Editing a minibinder against a Methylococcaceae B12-binding domain-containing protein

Our target is a B12-binding domain-containing protein from Methylococcaceae: MLEAYIQAYNDAVFETDKQTALNVVNRALQEGFSAEDIVFKLVIPAVEQMMASSNKTPTPIWPNTS

Our starting minibinder, the first template, is: MKEEKEILERRIEYLDKRIEEVKDSNPEEYAKLLTIKRTLVFMIFLLELTPIFEEMAEETGDEEAKDMIPILKAAITLLDEFVKFMQ

The two are predicted to dock like this:
Amino acid sequence: MLEAYIQAYNDAVFETDKQTALNVVNRALQEGFSAEDIVFKLVIPAVEQMMASSNKTPTPIWPNTS
Amino acid sequence: MKEEKEILERRIEYLDKRIEEVKDSNPEEYAKLLTIKRTLVFMIFLLELTPIFEEMAEETGDEEAKDMIPILKAAITLLDEFVKFMQ
């Protein structure tokens, strides 16, 4: 279930555990989740959360895709 | 990618020294430097994720992986600018 992967990914990112974050993505891909799911449900939320931690950055606008 | 990753690793090494210098004396700077370090480590993650998506696009014809690569690269660029903003 993708939500379990999202939680494990966010924990790894918070702990600066790059390798665990990569392992989570690889396992999600093996389970058949799409590249689009990985990017929009894992990567982009993590980027936005990092930028929000300074509370002075605007929400980014991503390249035009789907 | 090897060169970009090495540059980020050197920036992290420098940050670790700065963090030790300020952790007892400047809590606000300490927190800022930790945020910068976390961001740089995540940029390395994105640099390592990019070839995984490139391989998916080329080996399996995965058009979604191909379409996502520009977003990964934009994320790296955006986070690098975010780090410069914080400094």

Every structure and binding outcome here is computed rather than measured.

We begin with F45W/E48R/A65G. Binder F45 rests on target Y9, A21, L22 and V25, E48 forms a salt bridge with target K18, and A65 grazes target A35. This mutant is predicted to be a far weaker binder than the template. It has no reliable placement, so we can only suspect that tryptophan crowds the site or arginine repels K18.

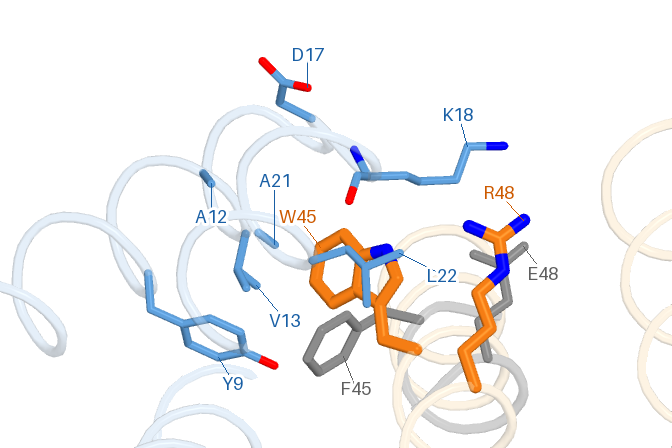
F45W/E48R near target Y9, K18 and L22, with old side chains gray, new ones orange and target residues blue. In every panel, a dashed line is a polar contact in that particular model; only those that persist from model to model count as bonds in the text.

Next is F45I/D67R/F82V. Alongside that same F45, we change D67, which has no lasting partner, and F82, which lies against target M50, M51 and S54. Predicted affinity rises, and this mutant becomes the template. I45 fits against target Y9, K18, A21 and L22, R67 pairs with target E36, and V82 keeps M51. Binder L49 also reaches target L22 and V25. Better fit or complementary charge could be responsible, but we cannot separate the edits.

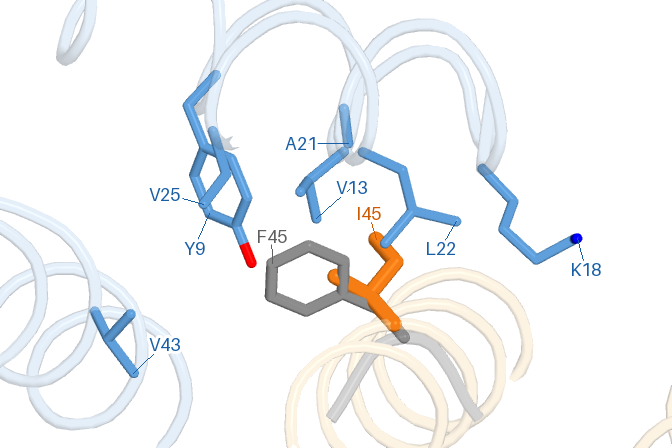
F45I among target Y9, K18, A21, L22 and V25.

Now look at V41A/R67V. V41 touches target T16 and K18, while R67 holds its new salt bridge. The prediction is reduced binding. A41 keeps both neighbours, but V67 only brushes target N64, and binder E48 loses its bridge to K18. The missing charge pairs are a plausible cause.

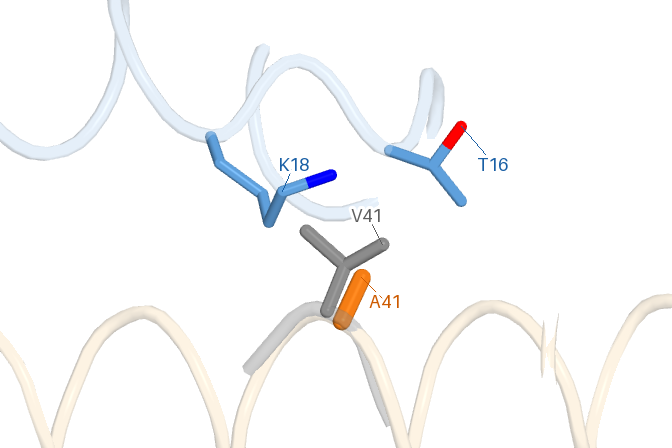
V41A beside target T16 and K18.

Consider E48D/I71V, which shortens the acid facing target K18 and the side chain nestled among target V39, F40, I44, W62 and P63. It leaves modelled binding about the same, so we keep the template. D48 preserves the salt bridge, and V71 gives up only W62. Both positions seem to tolerate a shorter residue of similar chemistry.

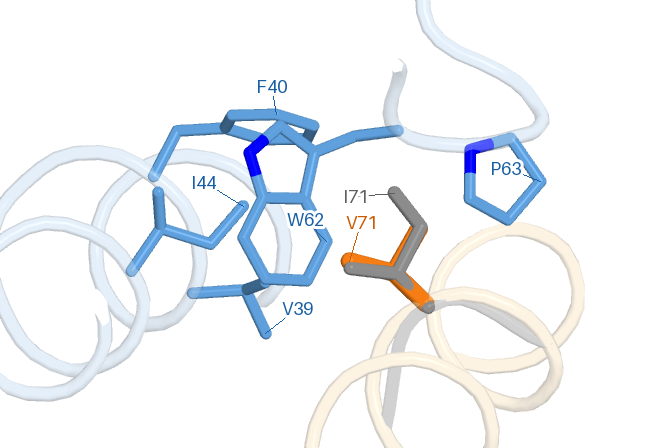
I71V among target V39, F40, I44, W62 and P63.

R38M/E48N changes that acid again, along with R38, which hydrogen-bonds to the backbone of target F14 and leans on F14 and T16. This mutant is a far weaker predicted hit than the template. M38 lies against target V13, T16 and M50, and N48 merely skims target L22. Losing both the hydrogen bond and the salt bridge probably outweighs the added hydrophobic contact.

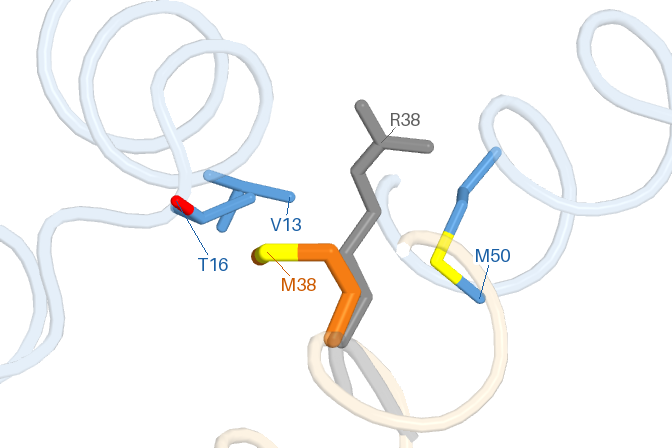
R38M near target V13, T16 and M50, with the old binder laid onto the new pose.

With F53V/M68F we move to target A35 and V39, which both old residues touch; M68 also meets target E36 and F40. Computed binding is far worse than the template's. F68 keeps the same partners, but V53 loses contact. Valine may be too short, and a rigid ring may fit less well than flexible methionine.

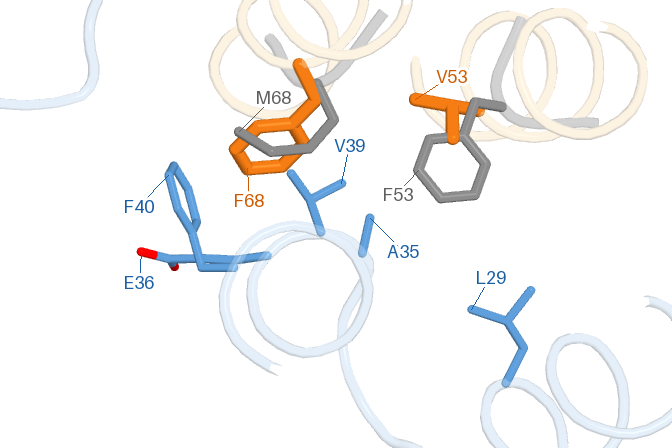
F53V/M68F near target A35, E36, V39 and F40.

I52V/F53E revisits F53, together with I52, which just reaches target N26 and L29. This mutant is expected to be a much weaker binder than the template. No dependable bound arrangement emerges, though placing a charge against hydrophobic target A35 and V39 is a likely problem.

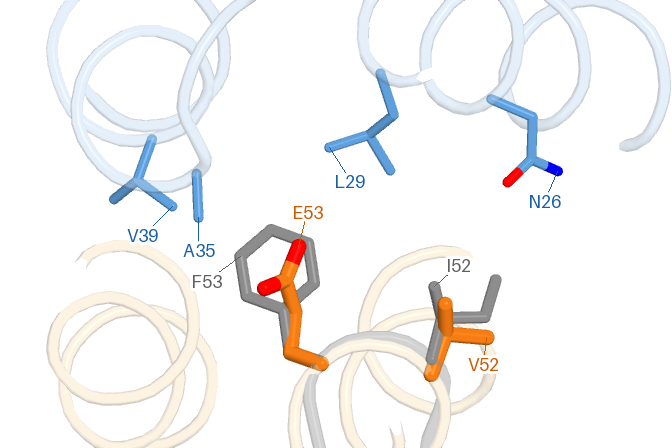
I52V/F53E laid onto the earlier pose, near target N26, L29, A35 and V39.

In L46K/E48H, we replace a leucine lightly touching target V43 and the acid paired with target K18. Predicted affinity falls steeply. The binder's position is too uncertain to read contacts, but lysine may bring charge into a greasy seam, while histidine cannot supply the negative charge.

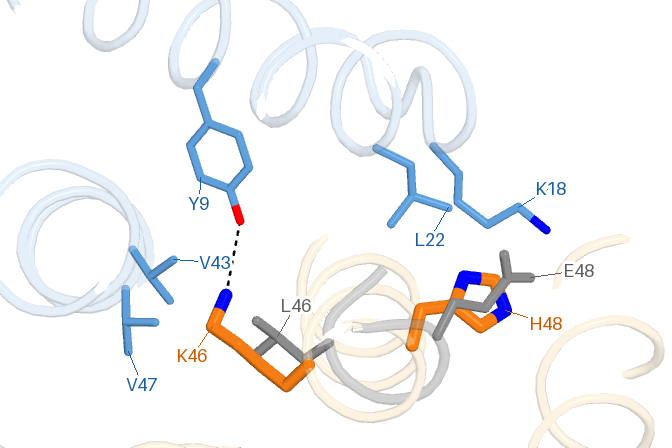
L46K/E48H near target K18, L22, V43 and V47.

Let's look at R38F/L78F. R38 holds the backbone of target F14, and L78 sits against target M51, P60 and W62. The prediction is sharply reduced binding. F38 still touches F14 and T16 but cannot make the hydrogen bond, and F78 loses W62. Binder F42 and I45 also leave target Y9, suggesting that the rings disturb the wider fit.

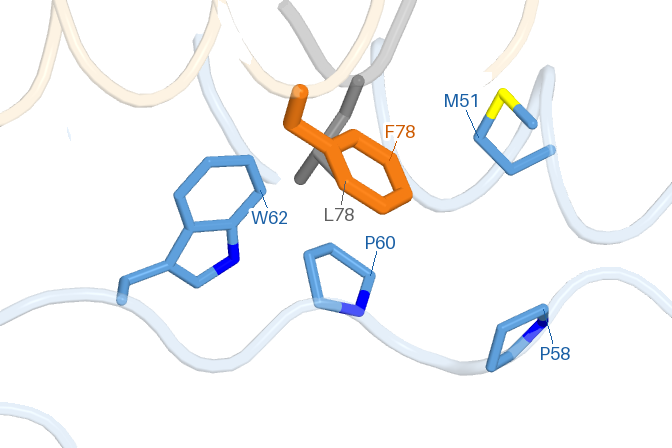
L78F near target M51, P60 and W62.

Consider I45Y/A75N, where I45 occupies the patch around target Y9 and L22, and A75 touches target W62. Modelled binding worsens greatly, and no trustworthy complex forms. Both edits put larger, more polar groups against hydrophobic surfaces, which may lack room for them.

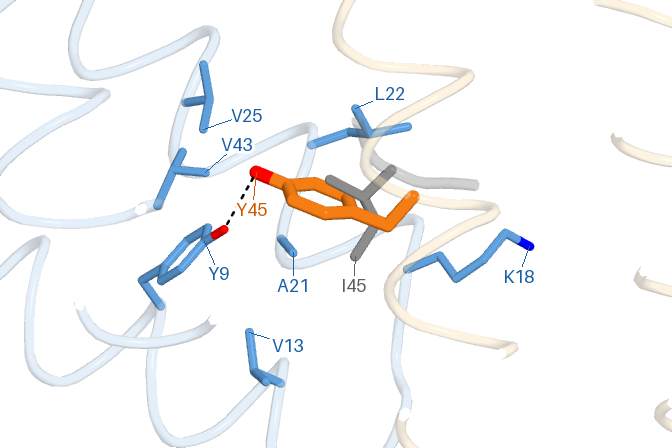
I45Y among target Y9, K18, A21 and L22.

L78F/L79R repeats the edit beside target M51, P60 and W62, and also replaces a leucine resting on target V47 and M50. We get a much weaker predicted hit than the template. F78 has no stable partner, R79 retains only V47, and binder F42 loses target Y9 and A46. Bulk, charge or both may disrupt this nonpolar cluster.

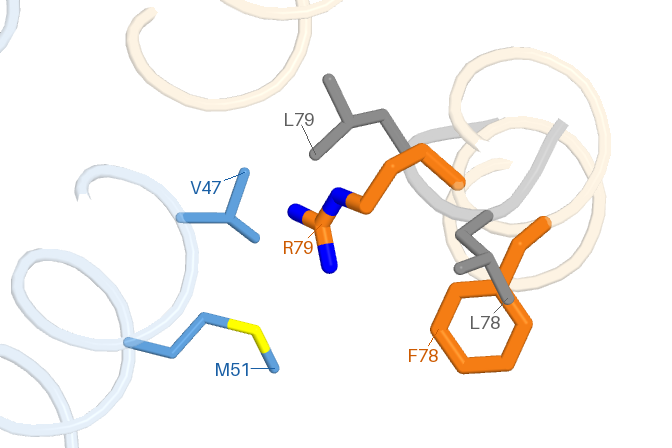
L78F/L79R near target V47 and M51, with the old binder laid onto the new pose.

F53Y/M68W enlarges both residues covering target A35 and V39. Predicted binding is far worse than the template's. Without a credible docked structure, we can only infer that this patch poorly accommodates the added hydroxyl, the large indole, or both.

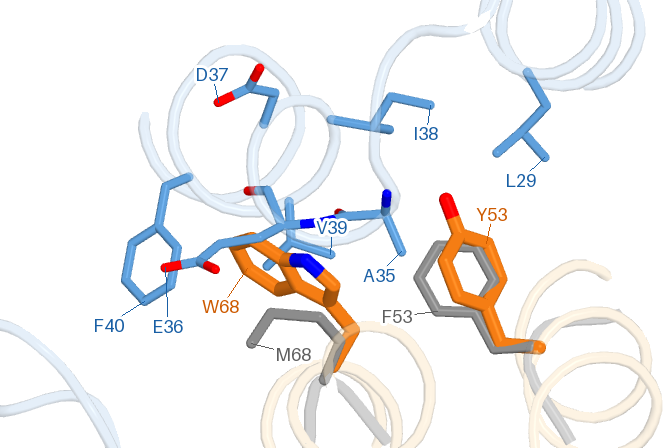
F53Y/M68W laid onto the earlier pose, near target A35, E36, V39 and F40.

E3K/E58T changes two glutamates that make no regular contact with the target. This mutant is predicted to bind about as well as the template, which we retain. Neither new residue engages the target, probably explaining why so little changes.

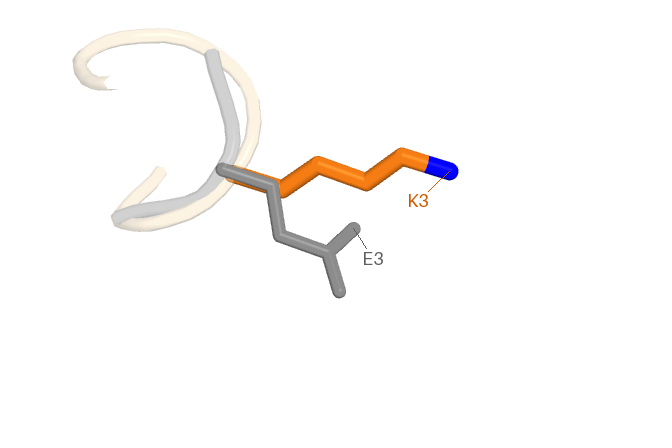
E3K, with no target residue close enough to be drawn.

Now take R38K/I52M/I71T. R38 bonds to target F14, I52 skims target N26 and L29, and I71 sits in the cluster around target F40. Computed affinity falls. K38 trades its hydrogen bond for contact with target V13 and M50, M52 settles on N26, and T71 bonds to the backbone of target P63. These gains apparently fail to make up for what arginine or isoleucine provides.

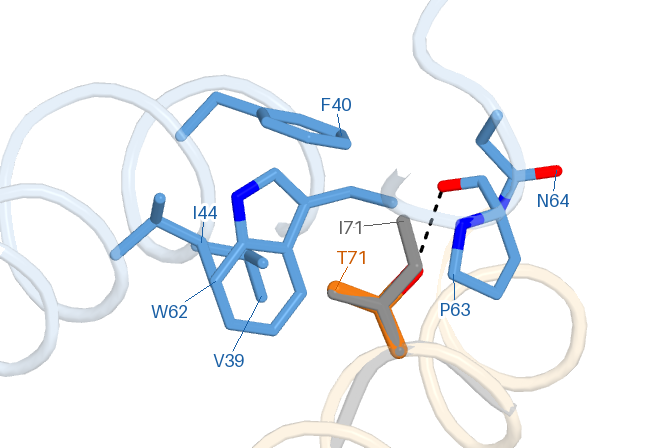
I71T among target V39, F40, I44, W62 and P63.

We turn to T60E/E64S/M86L. Only E64 consistently engages the target, hydrogen-bonding to its S34 while sitting near the like charge of its E36. The predicted effect is reduced binding. S64 bonds to the backbone of target A35 and E36, and L86 reaches target T57, but binder I45 loses target K18 and binder E48 loses its salt bridge. Those distant losses may matter, though the contacts don't reveal their cause.

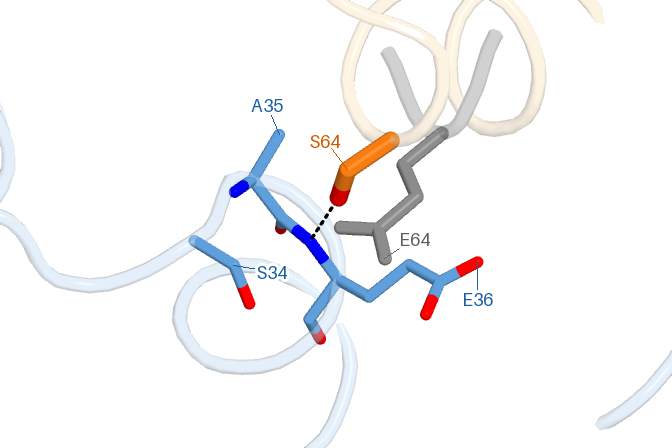
E64S beside target S34, A35 and E36.

Consider T50V/F85S, where T50 has no persistent target partner and F85 lies on target S54. Predicted binding improves, and this mutant becomes the template. V50 stays out of contact, while S85 meets target K56. Binder F42 regains target M50, and binder R67 bonds to the backbone of target T65. A subtle resettling may explain the gain, but neither edit can be credited alone.

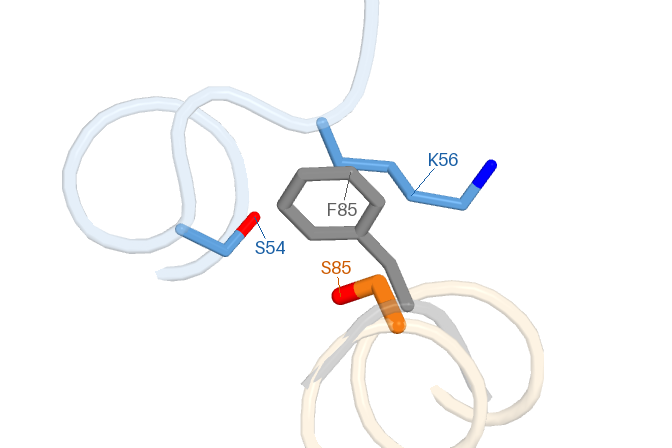
F85S beside target S54 and K56.

That mutant is our best design, carrying F45I/T50V/D67R/F82V/F85S, and it is predicted to bind far better than the start: MKEEKEILERRIEYLDKRIEEVKDSNPEEYAKLLTIKRTLVFMIILLELVPIFEEMAEETGDEEAKRMIPILKAAITLLDEVVKSMQ

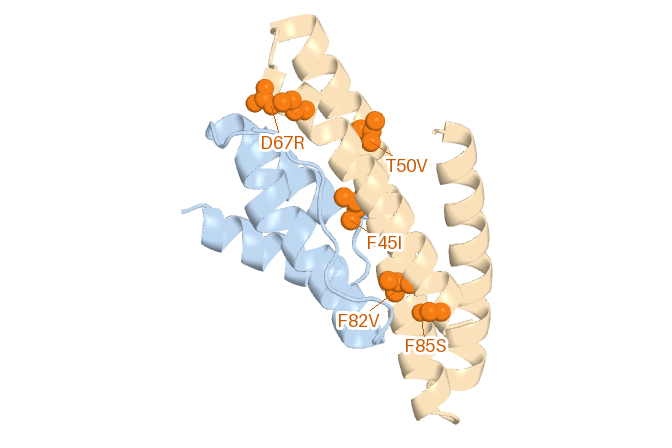
The final complex, with the target pale blue, the binder pale orange and side chains that differ from the start as orange spheres.

So what does this target want? Our edits come in groups, so preferences at single positions remain inferences. The predictions favor a closely fitted hydrophobic face on the binder's second and third helices. Binder F42 and I45 cover the region around target Y9, binder F53 and M68 cover target A35 and V39, and binder I71, A75, L78 and L79 meet the surface formed by target F40, V47, M50, M51 and W62. Moderate aliphatic side chains suit binder positions 45, 71, 78, 79 and 82, with phenylalanine at 53, methionine at 68 and alanine at 75.

Around that face, the predictions favor binder R38 for the backbone of target F14, an acid at 48 for target K18, and R67 within reach of target E36 or T65, along with the binder pair V50 and S85. They disfavor combinations that remove those polar anchors, put larger rings at binder positions 45, 68 or 78, or introduce charge at 46, 53 or 79.